User: The target is a bacterial acylphosphatase-like domain-containing protein.

Target sequence: MTKTKNRKLQMNILGKHEKIWTQLFLRTKINTFGLSLHGVEHYSSDHSELVVSGESRNLWKFIKSLKSPMFFVKLDKIVFTFLD

Starting nanobody, numbered sequentially along the chain: QVQLVESGGALVQPGGSLRLSCAASGFTVSSATMRWYRQAPGKEREWVAGISAGGGATSYEDSVKGRFTISRDDARNTVYLQMNSLKPEDTAVYYCAALVEEEGETVVLELYWGQGTQVTVSS

Folding the sequences together gives this model.
């Protein structure tokens, strides 16, 4: 089999961010890349967590797509952690 | 510690030119995506121009294409925005920003901002 296995990606959004815009933008991207959203936790106005799953190659395309200049106007920092 | 310091903002007449500078410390400008944003009074901050890490591919917002040029001086660790044919609608605080990527056991994307420099274009 090729290396197109399903993986889980934990995302931590850190620093001030607009919750509604960030959720809508991220959900649109998740759907665009054929990924599944498993959970969303809004710990504070400075910290949100998402868990996303799908094919490894699509997860990497998703990460790269978030480097857009428009996305980073709305937030400061994202930490991506692949779960086993 | 990452720092970005903008300079060069001034009052100019329409049709004039300015060059903004962004001196960086705590990282190498050629290793990051460097950007200029601007914020006019009462408006949201908007992207103006960018230069990619490494090879330095440039991109511009449509309203500034052909008038503004982003460039990078790796020896001085400085990014510039050359602004020509300035218009009153270019009046804004201009911000330098750096998108820094760290790769290791995790992937981290972080945007750092300067304090801004005021550009005023007034007849």
């Amino acid at each position: 089999m090729t290396k197109t296995k399903n993986r889980k990606l934990q995302m931590n959004i850190l620093g001030k961010h607009e919750k509604i815009w960030t959720q809508l933008f991220l959900r649109t991207k998740i759907n665009t890349f054929g990924l599944s959203l498993h959970g969303v936790e809004h710990y504070s106005s400075d910290h949100s967590e998402l868990v996303v799953s799908g094919e490894s190659r699509n997860l990497w395309k998703f990460i790269k797509s978030l480097k857009s200049p428009m996305f980073f106007v709305k937030l400061d920092k994202i930490v991506f952690t692949f779960l086993d | 510690q990452v720092q970005l310091v903008e300079s060069g903002g001034a009052l100019v007449q329409p049709g004039g030119s300015l060059r903004l500078s962004c001196a960086a410390s705590g990282f190498t400008v050629s290793s990051a995506t460097m950007r200029w944003y601007r914020q006019a009074p009462g408006k949201e901050r908007e992207w103006v121009a960018g230069i990619s890490a490494g090879g330095g591919a440039t991109s511009y917002e449509d309203s500034v294409k052909g008038r503004f040029t982003i460039s990078r001086d790796d020896a001085r660790n400085t990014v510039y925005l050359q602004m020509n044919s300035l218009k009153p609608e270019d009046t804004a605080v201009y911000y330098c920003a750096a998108l820094v990527e760290e790769e290791g056991e995790t992937v981290v994307l972080e945007l750092y901002w300067g304090q801004g420099t005021q550009v005023t274009v007034s007849s």

Expert: All structures and effects described here are computed predictions, with no experimental testing behind them.

User: Weaker or stronger: the binder with Arg35→Phe + Thr106→Tyr?

Expert: Weaker, by prediction, so the starting nanobody remains the working design. In CDR1, Arg35 hydrogen-bonds to the backbone of target Lys67 and rests against Pro69; phenylalanine keeps only the proline contact. In CDR3, position 106 shifts from target Thr81 to Val79. Binder Tyr37 gains a hydrogen bond to the target's Phe72 backbone, but binder Glu110 loses its salt bridge with target Lys77. Neither mutation can be blamed individually.

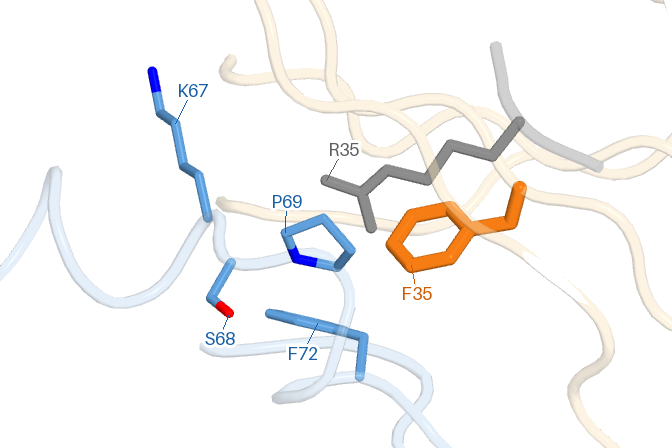
Arg35→Phe beside target Lys67, Pro69 and Phe72, with the old side chain gray, the new one orange and target residues blue. These views use one predicted model apiece and draw its polar contacts as dashes; some don't hold up in repeat predictions, and the text doesn't count them.

User: Choose one label for Leu99→Arg: beneficial, detrimental, or neutral.

Expert: Detrimental, and predicted to be severely so. Leu99 in CDR3 lies against target Lys67 and Phe72, whereas the mutant cannot be placed reliably on the target. A long, positively charged side chain is probably a poor neighbor for a lysine and a hydrophobic patch.

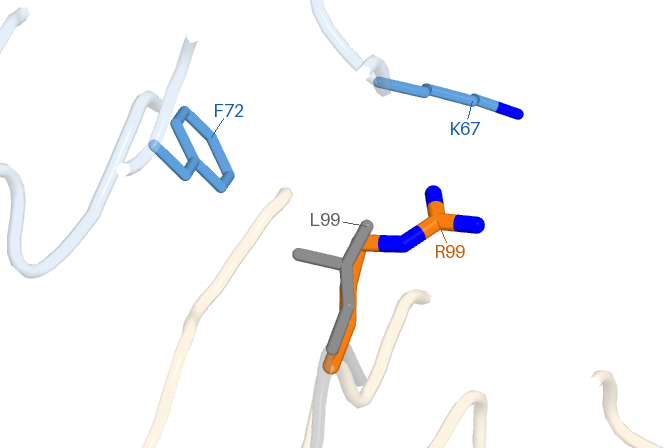
Leu99→Arg with target Lys67 and Phe72.

User: Classify the effect of Val108→Tyr on binding as increased, decreased, or unchanged.

Expert: Decreased, in the model. Both side chains at this CDR3 position touch Lys77 and Val79 on a target strand, so the contacts do not explain the drop. Valine stays.

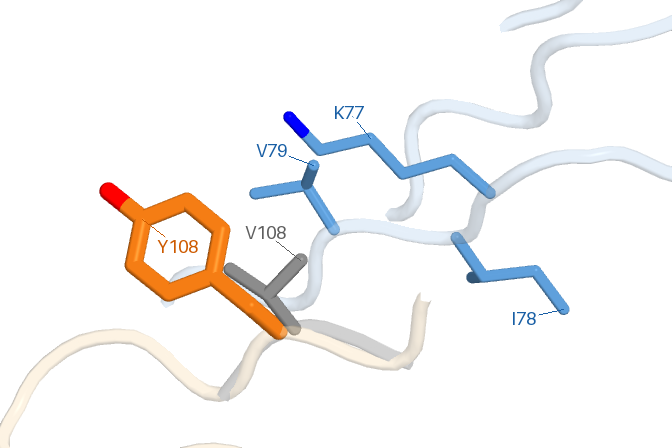
Val108→Tyr with target Lys77, Ile78 and Val79.

User: How does Glu110→Gln look for binding?

Expert: Poor; predicted binding deteriorates. Glu110 in CDR3 lies along target Lys77 and forms a salt bridge with it. Glutamine, similar in size but neutral, keeps the contact without the charge pairing, which plausibly accounts for the loss. Binder Tyr37 also gives up its hydrogen bond to the backbone of target Pro69.

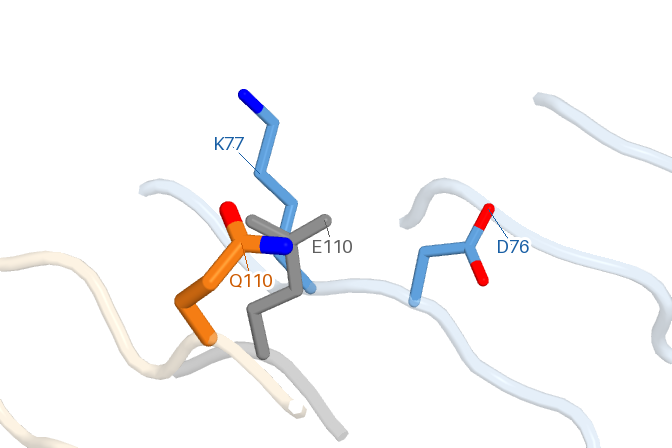
Glu110→Gln with target Asp76 and Lys77.

User: Does Leu109→Tyr reduce binding to the target?

Expert: No, it is predicted to increase it, and this mutant becomes the working design. Leu109 in CDR3 sits against target Lys67, Phe72 and Phe80 while its backbone pairs with that of Ile78. Tyrosine preserves all of this and also reaches target Ile63, touching it and hydrogen-bonding to its backbone. An aromatic ring with a polar tip seems well suited to this largely hydrophobic site between helix and strand. Elsewhere, binder Trp47 gains contact with target Met70, and binder Glu101 settles against target Lys67.

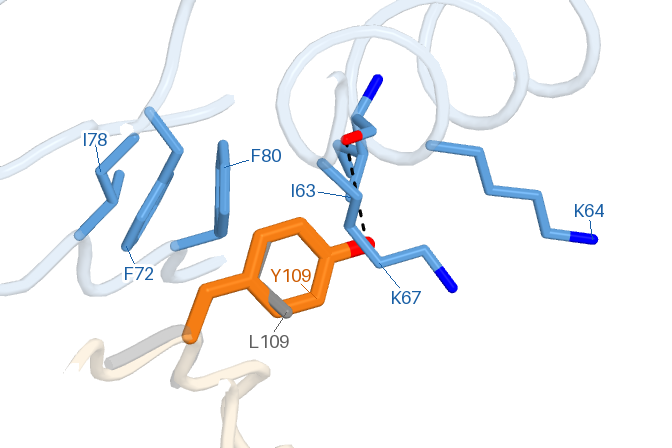
Leu109→Tyr among target Ile63, Lys67, Phe72, Ile78 and Phe80.

User: Is the interaction likely to be reinforced by Leu99→Asp?

Expert: No, the prediction is that it is badly undermined. No dependable bound arrangement emerges once aspartate replaces the leucine touching target Lys67 and Phe72. A negative charge might seem a match for the lysine, but both charges have now failed here, suggesting that nonpolar contact is what matters.

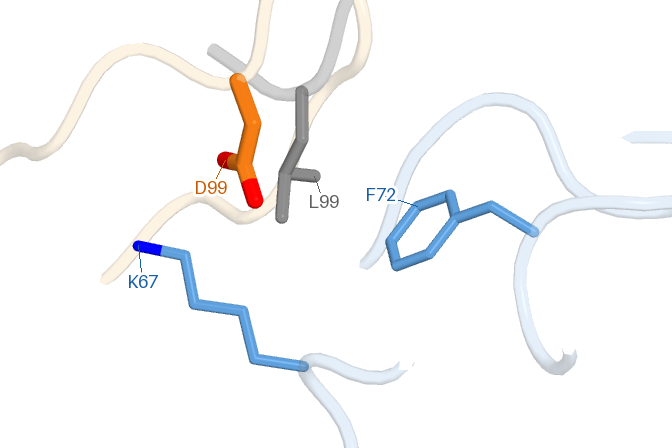
Leu99→Asp with target Lys67 and Phe72.

User: Weaker or stronger: the binder with Tyr109→Ala?

Expert: Much weaker, as modelled. Alanine retains the backbone pairing with target Ile78 but loses the hydrogen bond to Ile63 and the side-chain contacts with Ile63, Lys67, Phe72 and Phe80. Binder Trp47 also leaves target Met70. Backbone pairing apparently cannot make up for leaving this site empty.

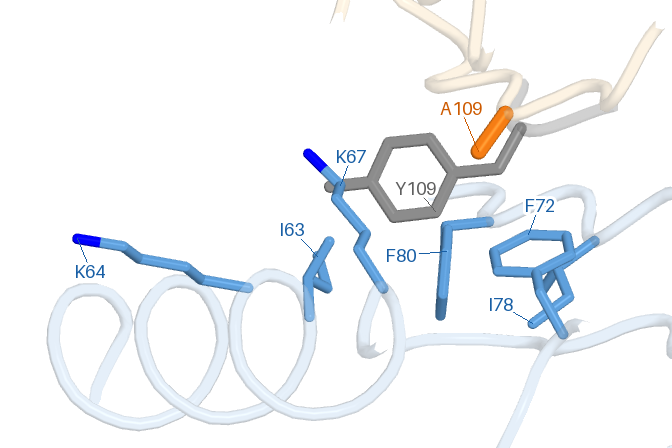
Tyr109→Ala among target Ile63, Lys67, Phe72, Ile78 and Phe80.

User: With Tyr109 in place, is Glu110→Gln beneficial, detrimental, or neutral?

Expert: Strongly detrimental, by prediction. Glutamine still touches target Lys77 and now hydrogen-bonds to it and to the Asp76 backbone, but the salt bridge is gone. Binder Tyr37 loses its hydrogen bond to target Pro69, and binder Trp47 and Glu101 lose their packing against target Met70 and Lys67, respectively. Losses in both backgrounds suggest that neutral hydrogen bonds do not replace the charge.

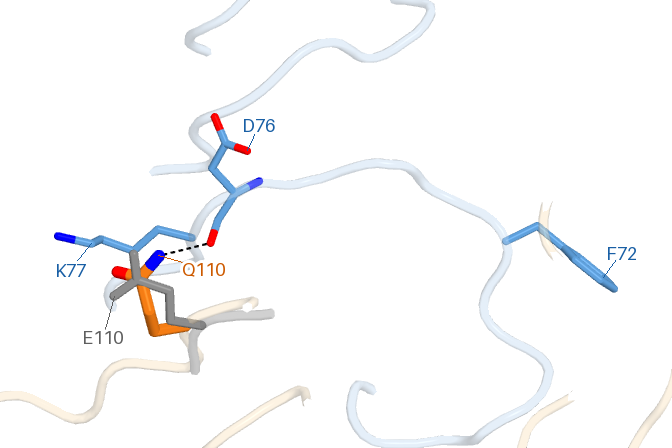
Glu110→Gln with target Phe72, Asp76 and Lys77.

User: Is binding increased, decreased, or unchanged by Val107→Met?

Expert: Essentially unchanged in the prediction, so the working design keeps valine. Either residue at this CDR3 position touches target Trp60 and Phe80 and pairs with the Phe80 backbone. The longer hydrophobic side chain seems to fit without adding anything.

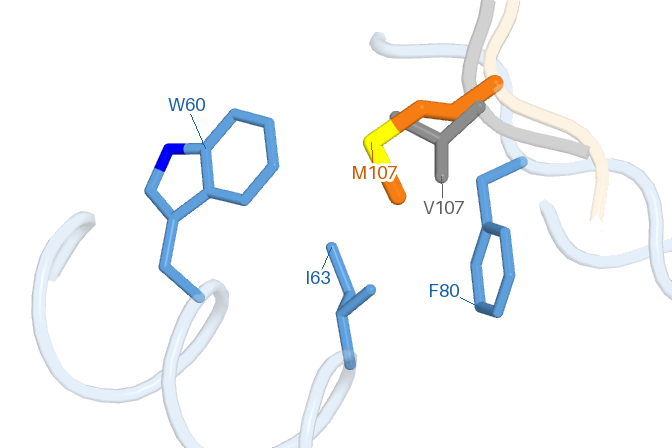
Val107→Met with target Trp60, Ile63 and Phe80.

User: How does Val108→Ser look for binding?

Expert: Very poor; computed binding falls sharply. Valine contacts target Lys77 and Val79, while serine reaches only Val79, and binder Tyr37 loses its hydrogen bond to target Pro69. Serine offers less nonpolar surface and favors a strand conformation less. Since the large tyrosine also falls short, valine's compact, branched shape may be what suits this spot.

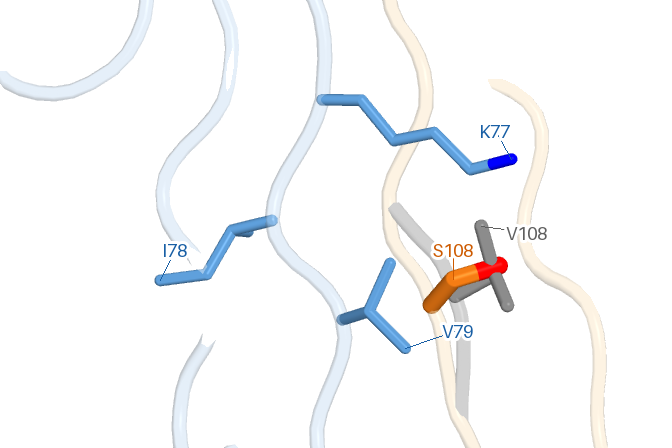
Val108→Ser with target Lys77, Ile78 and Val79.

User: Does Arg35→Gln + Leu111→Asp reduce binding?

Expert: Yes, it is expected to reduce it greatly. In the working design, Arg35 engages target Lys67 and Pro69, while Leu111 in CDR3 touches target Phe72 and pairs with the Asp76 backbone. The mutant yields no trustworthy complex. Placing a negative charge near target Phe72 and Asp76 could be costly, but the two mutations are not separated here.

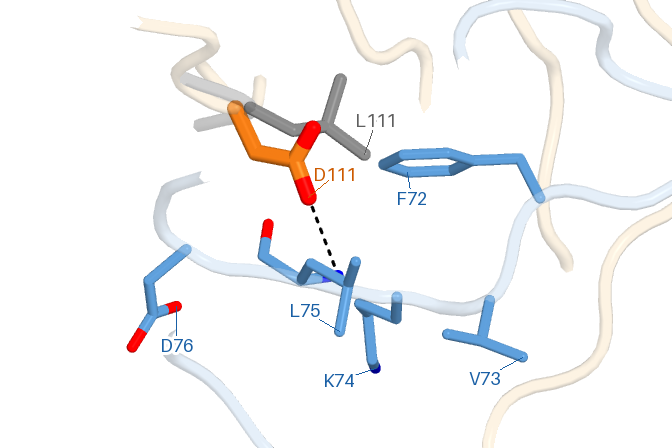
Leu111→Asp with target residues Phe72 through Asp76.

User: Is the interaction likely to be reinforced by Glu103→His?

Expert: Yes, likely reinforced according to the model, and His103 joins Tyr109 in the working design. Glu103 in CDR3 only grazes target Trp60, and histidine makes no persistent contact with the target, so the contacts do not explain the gain. An effect on the loop's shape or charge is possible but speculative.

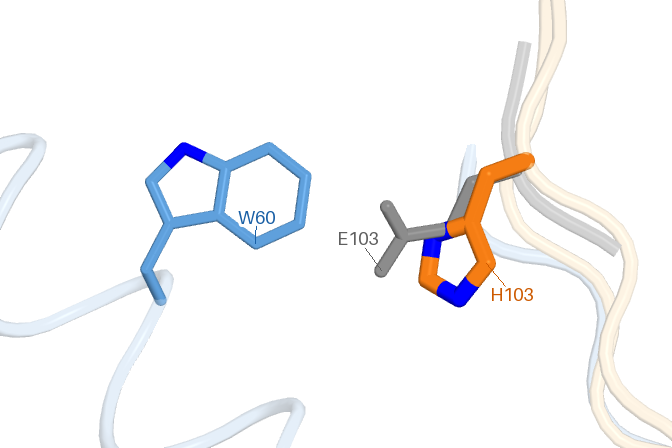
Glu103→His with target Trp60.

User: Weaker or stronger: the binder with Thr106→Asn + Leu111→Pro?

Expert: Far weaker, by prediction. Thr106 lies against target Val79 and Thr81, and Leu111 against target Phe72, but the mutant has no reliable placement. Proline lacks an amide hydrogen and constrains the backbone, so it may disrupt the pairing between binder position 111 and target Asp76. Asn106 could also contribute.

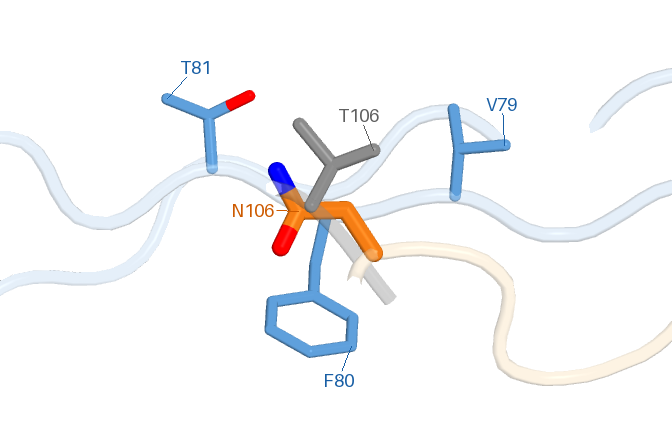
Thr106→Asn with target Val79, Phe80 and Thr81.

User: Choose one label for Leu99→Met: beneficial, detrimental, or neutral.

Expert: Detrimental in the model. Methionine keeps leucine's contacts with target Lys67 and Phe72, and binder Tyr109 even gains one with target Leu66, so no lost contact accounts for it. Staying nonpolar costs less than adding a charge, but leucine's branched, less flexible side chain may fit best.

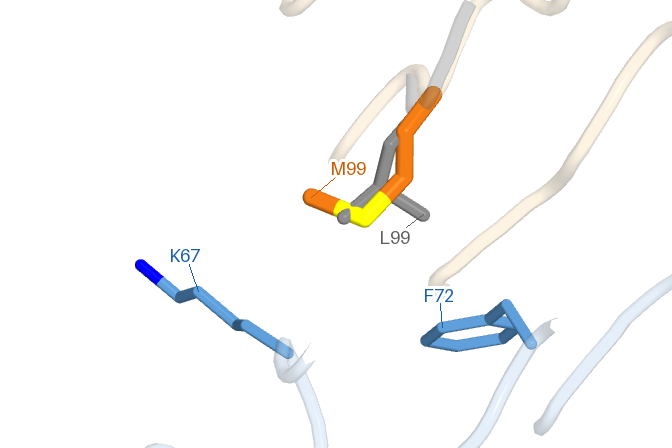
Leu99→Met with target Lys67 and Phe72.

User: Classify the effect of Ala57→Gly + Val107→Tyr on binding as increased, decreased, or unchanged.

Expert: Decreased, as computed. Position 57 in CDR2 has no lasting target contact either way. Tyr107 keeps valine's interactions with target Trp60 and Phe80 and adds Ile63. Binder Tyr109 picks up target Leu66, while binder Trp113 loses target Val73. The ring's bulk or glycine's flexibility might be responsible; neither mutation is kept.

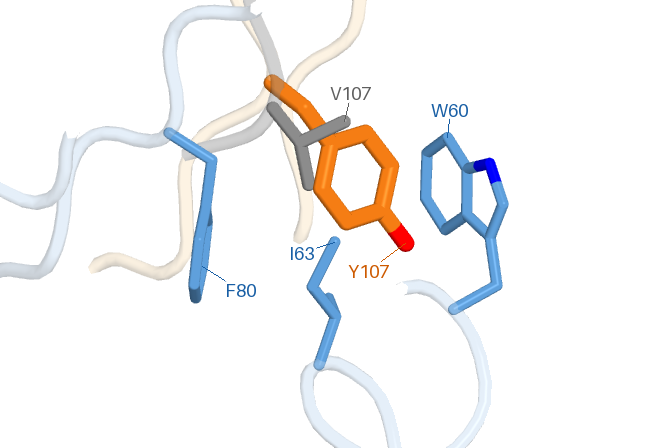
Val107→Tyr with target Trp60, Ile63 and Phe80.

User: How does Arg35→Asn + Leu111→Gln look for binding?

Expert: Promising: predicted binding improves, and both mutations enter the working design. Asn35 gives up arginine's hydrogen bond to target Lys67 and only brushes Pro69. Gln111 keeps leucine's contact with target Phe72 and its backbone pairing with Asp76, adding a hydrogen bond to the Phe72 backbone and packing against Asp76. Binder Tyr37 and Tyr109 gain packing against target Pro69 and Leu66, respectively. Glutamine may offer a useful combination of reach and a neutral polar tip, though the gain belongs to the pair.

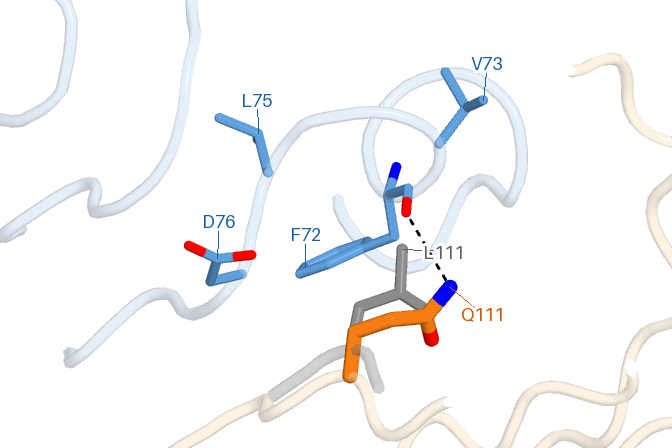
Leu111→Gln with target Phe72, Val73, Leu75 and Asp76.

User: Does Val108→Arg reduce binding to the target?

Expert: Yes, the predicted reduction is large. Valine rests against target Lys77 and Val79, but with arginine no convincing complex forms. Repulsion from that lysine and excess length are plausible causes, consistent with a preference for a compact nonpolar residue.

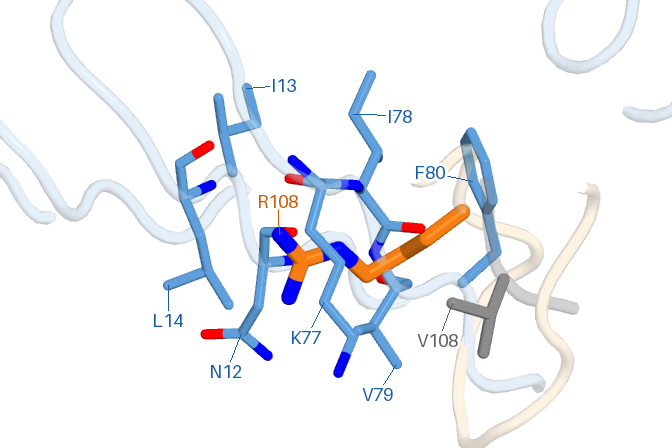
Val108→Arg laid onto the earlier design's pose, with target Asn12 through Leu14 and Lys77 through Phe80.

User: Is the interaction likely to be reinforced by Gln111→Phe?

Expert: No, the model suggests it is undermined, so glutamine stays. Phenylalanine keeps the backbone pairing with target Asp76 and spreads across Phe71, Phe72, Leu75, Asp76 and Ile78, but loses the hydrogen bond to the Phe72 backbone. Binder Tyr37 and Ala97 gain contact with target Phe72, binder Tyr109 trades packing against that residue for target Ile78, and binder Trp47 loses target Met70. The missing hydrogen bond and rearranged neighbors may outweigh the added hydrophobic surface.

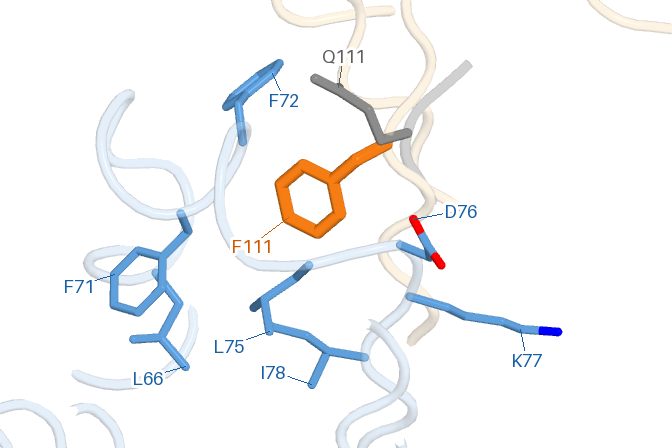
Gln111→Phe among target Phe71, Phe72, Leu75, Asp76 and Ile78.

User: Which design is best overall?

Expert: The one carrying Arg35→Asn + Glu103→His + Leu109→Tyr + Leu111→Gln. It is predicted to bind far better than the starting nanobody, and its interface is modelled with confidence.

Final sequence: QVQLVESGGALVQPGGSLRLSCAASGFTVSSATMNWYRQAPGKEREWVAGISAGGGATSYEDSVKGRFTISRDDARNTVYLQMNSLKPEDTAVYYCAALVEEHGETVVYEQYWGQGTQVTVSS

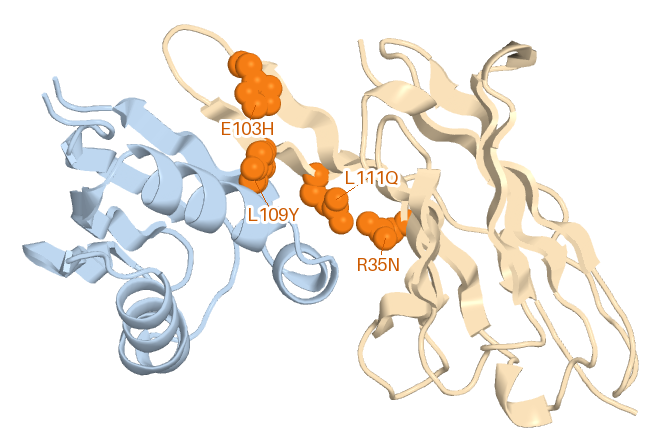
The whole final complex, with the target pale blue, the binder pale orange and side chains that differ from the start as orange spheres.

User: What does this target want from a binder?

Expert: The predictions favor a CDR3 that runs alongside the target's strand, with binder positions 107, 109 and 111 making backbone hydrogen bonds to target Phe80, Ile78 and Asp76. Tyrosine is preferred at 109, where it fills the hydrophobic site and bonds to the backbone of target Ile63. At 111, glutamine does well in combination with Asn35 and outperforms phenylalanine. Position 107 accepts valine or methionine against target Trp60 and Phe80.

Between these, the predictions favor compact Val108 and negatively charged Glu110, both meeting target Lys77. They also favor leucine at 99 against target Lys67 and Phe72, and histidine at 103 for reasons that remain unclear. Binder Tyr37, Arg45, Trp47 and Trp113 cover the target's Pro69, Met70 and Val73 patch, while binder Glu44 and Glu101 form salt bridges with target Lys74 and Lys67, although no mutant probes those positions.

The predictions argue against a charge at 99, a tiny side chain at 109, neutralizing 110, or making 108 polar or bulky. Aspartate and proline at 111 are also suspect, though each appears only in a double mutant. Extra contacts alone do not assure a better design: fit, charge pairing and backbone hydrogen bonds appear to matter more.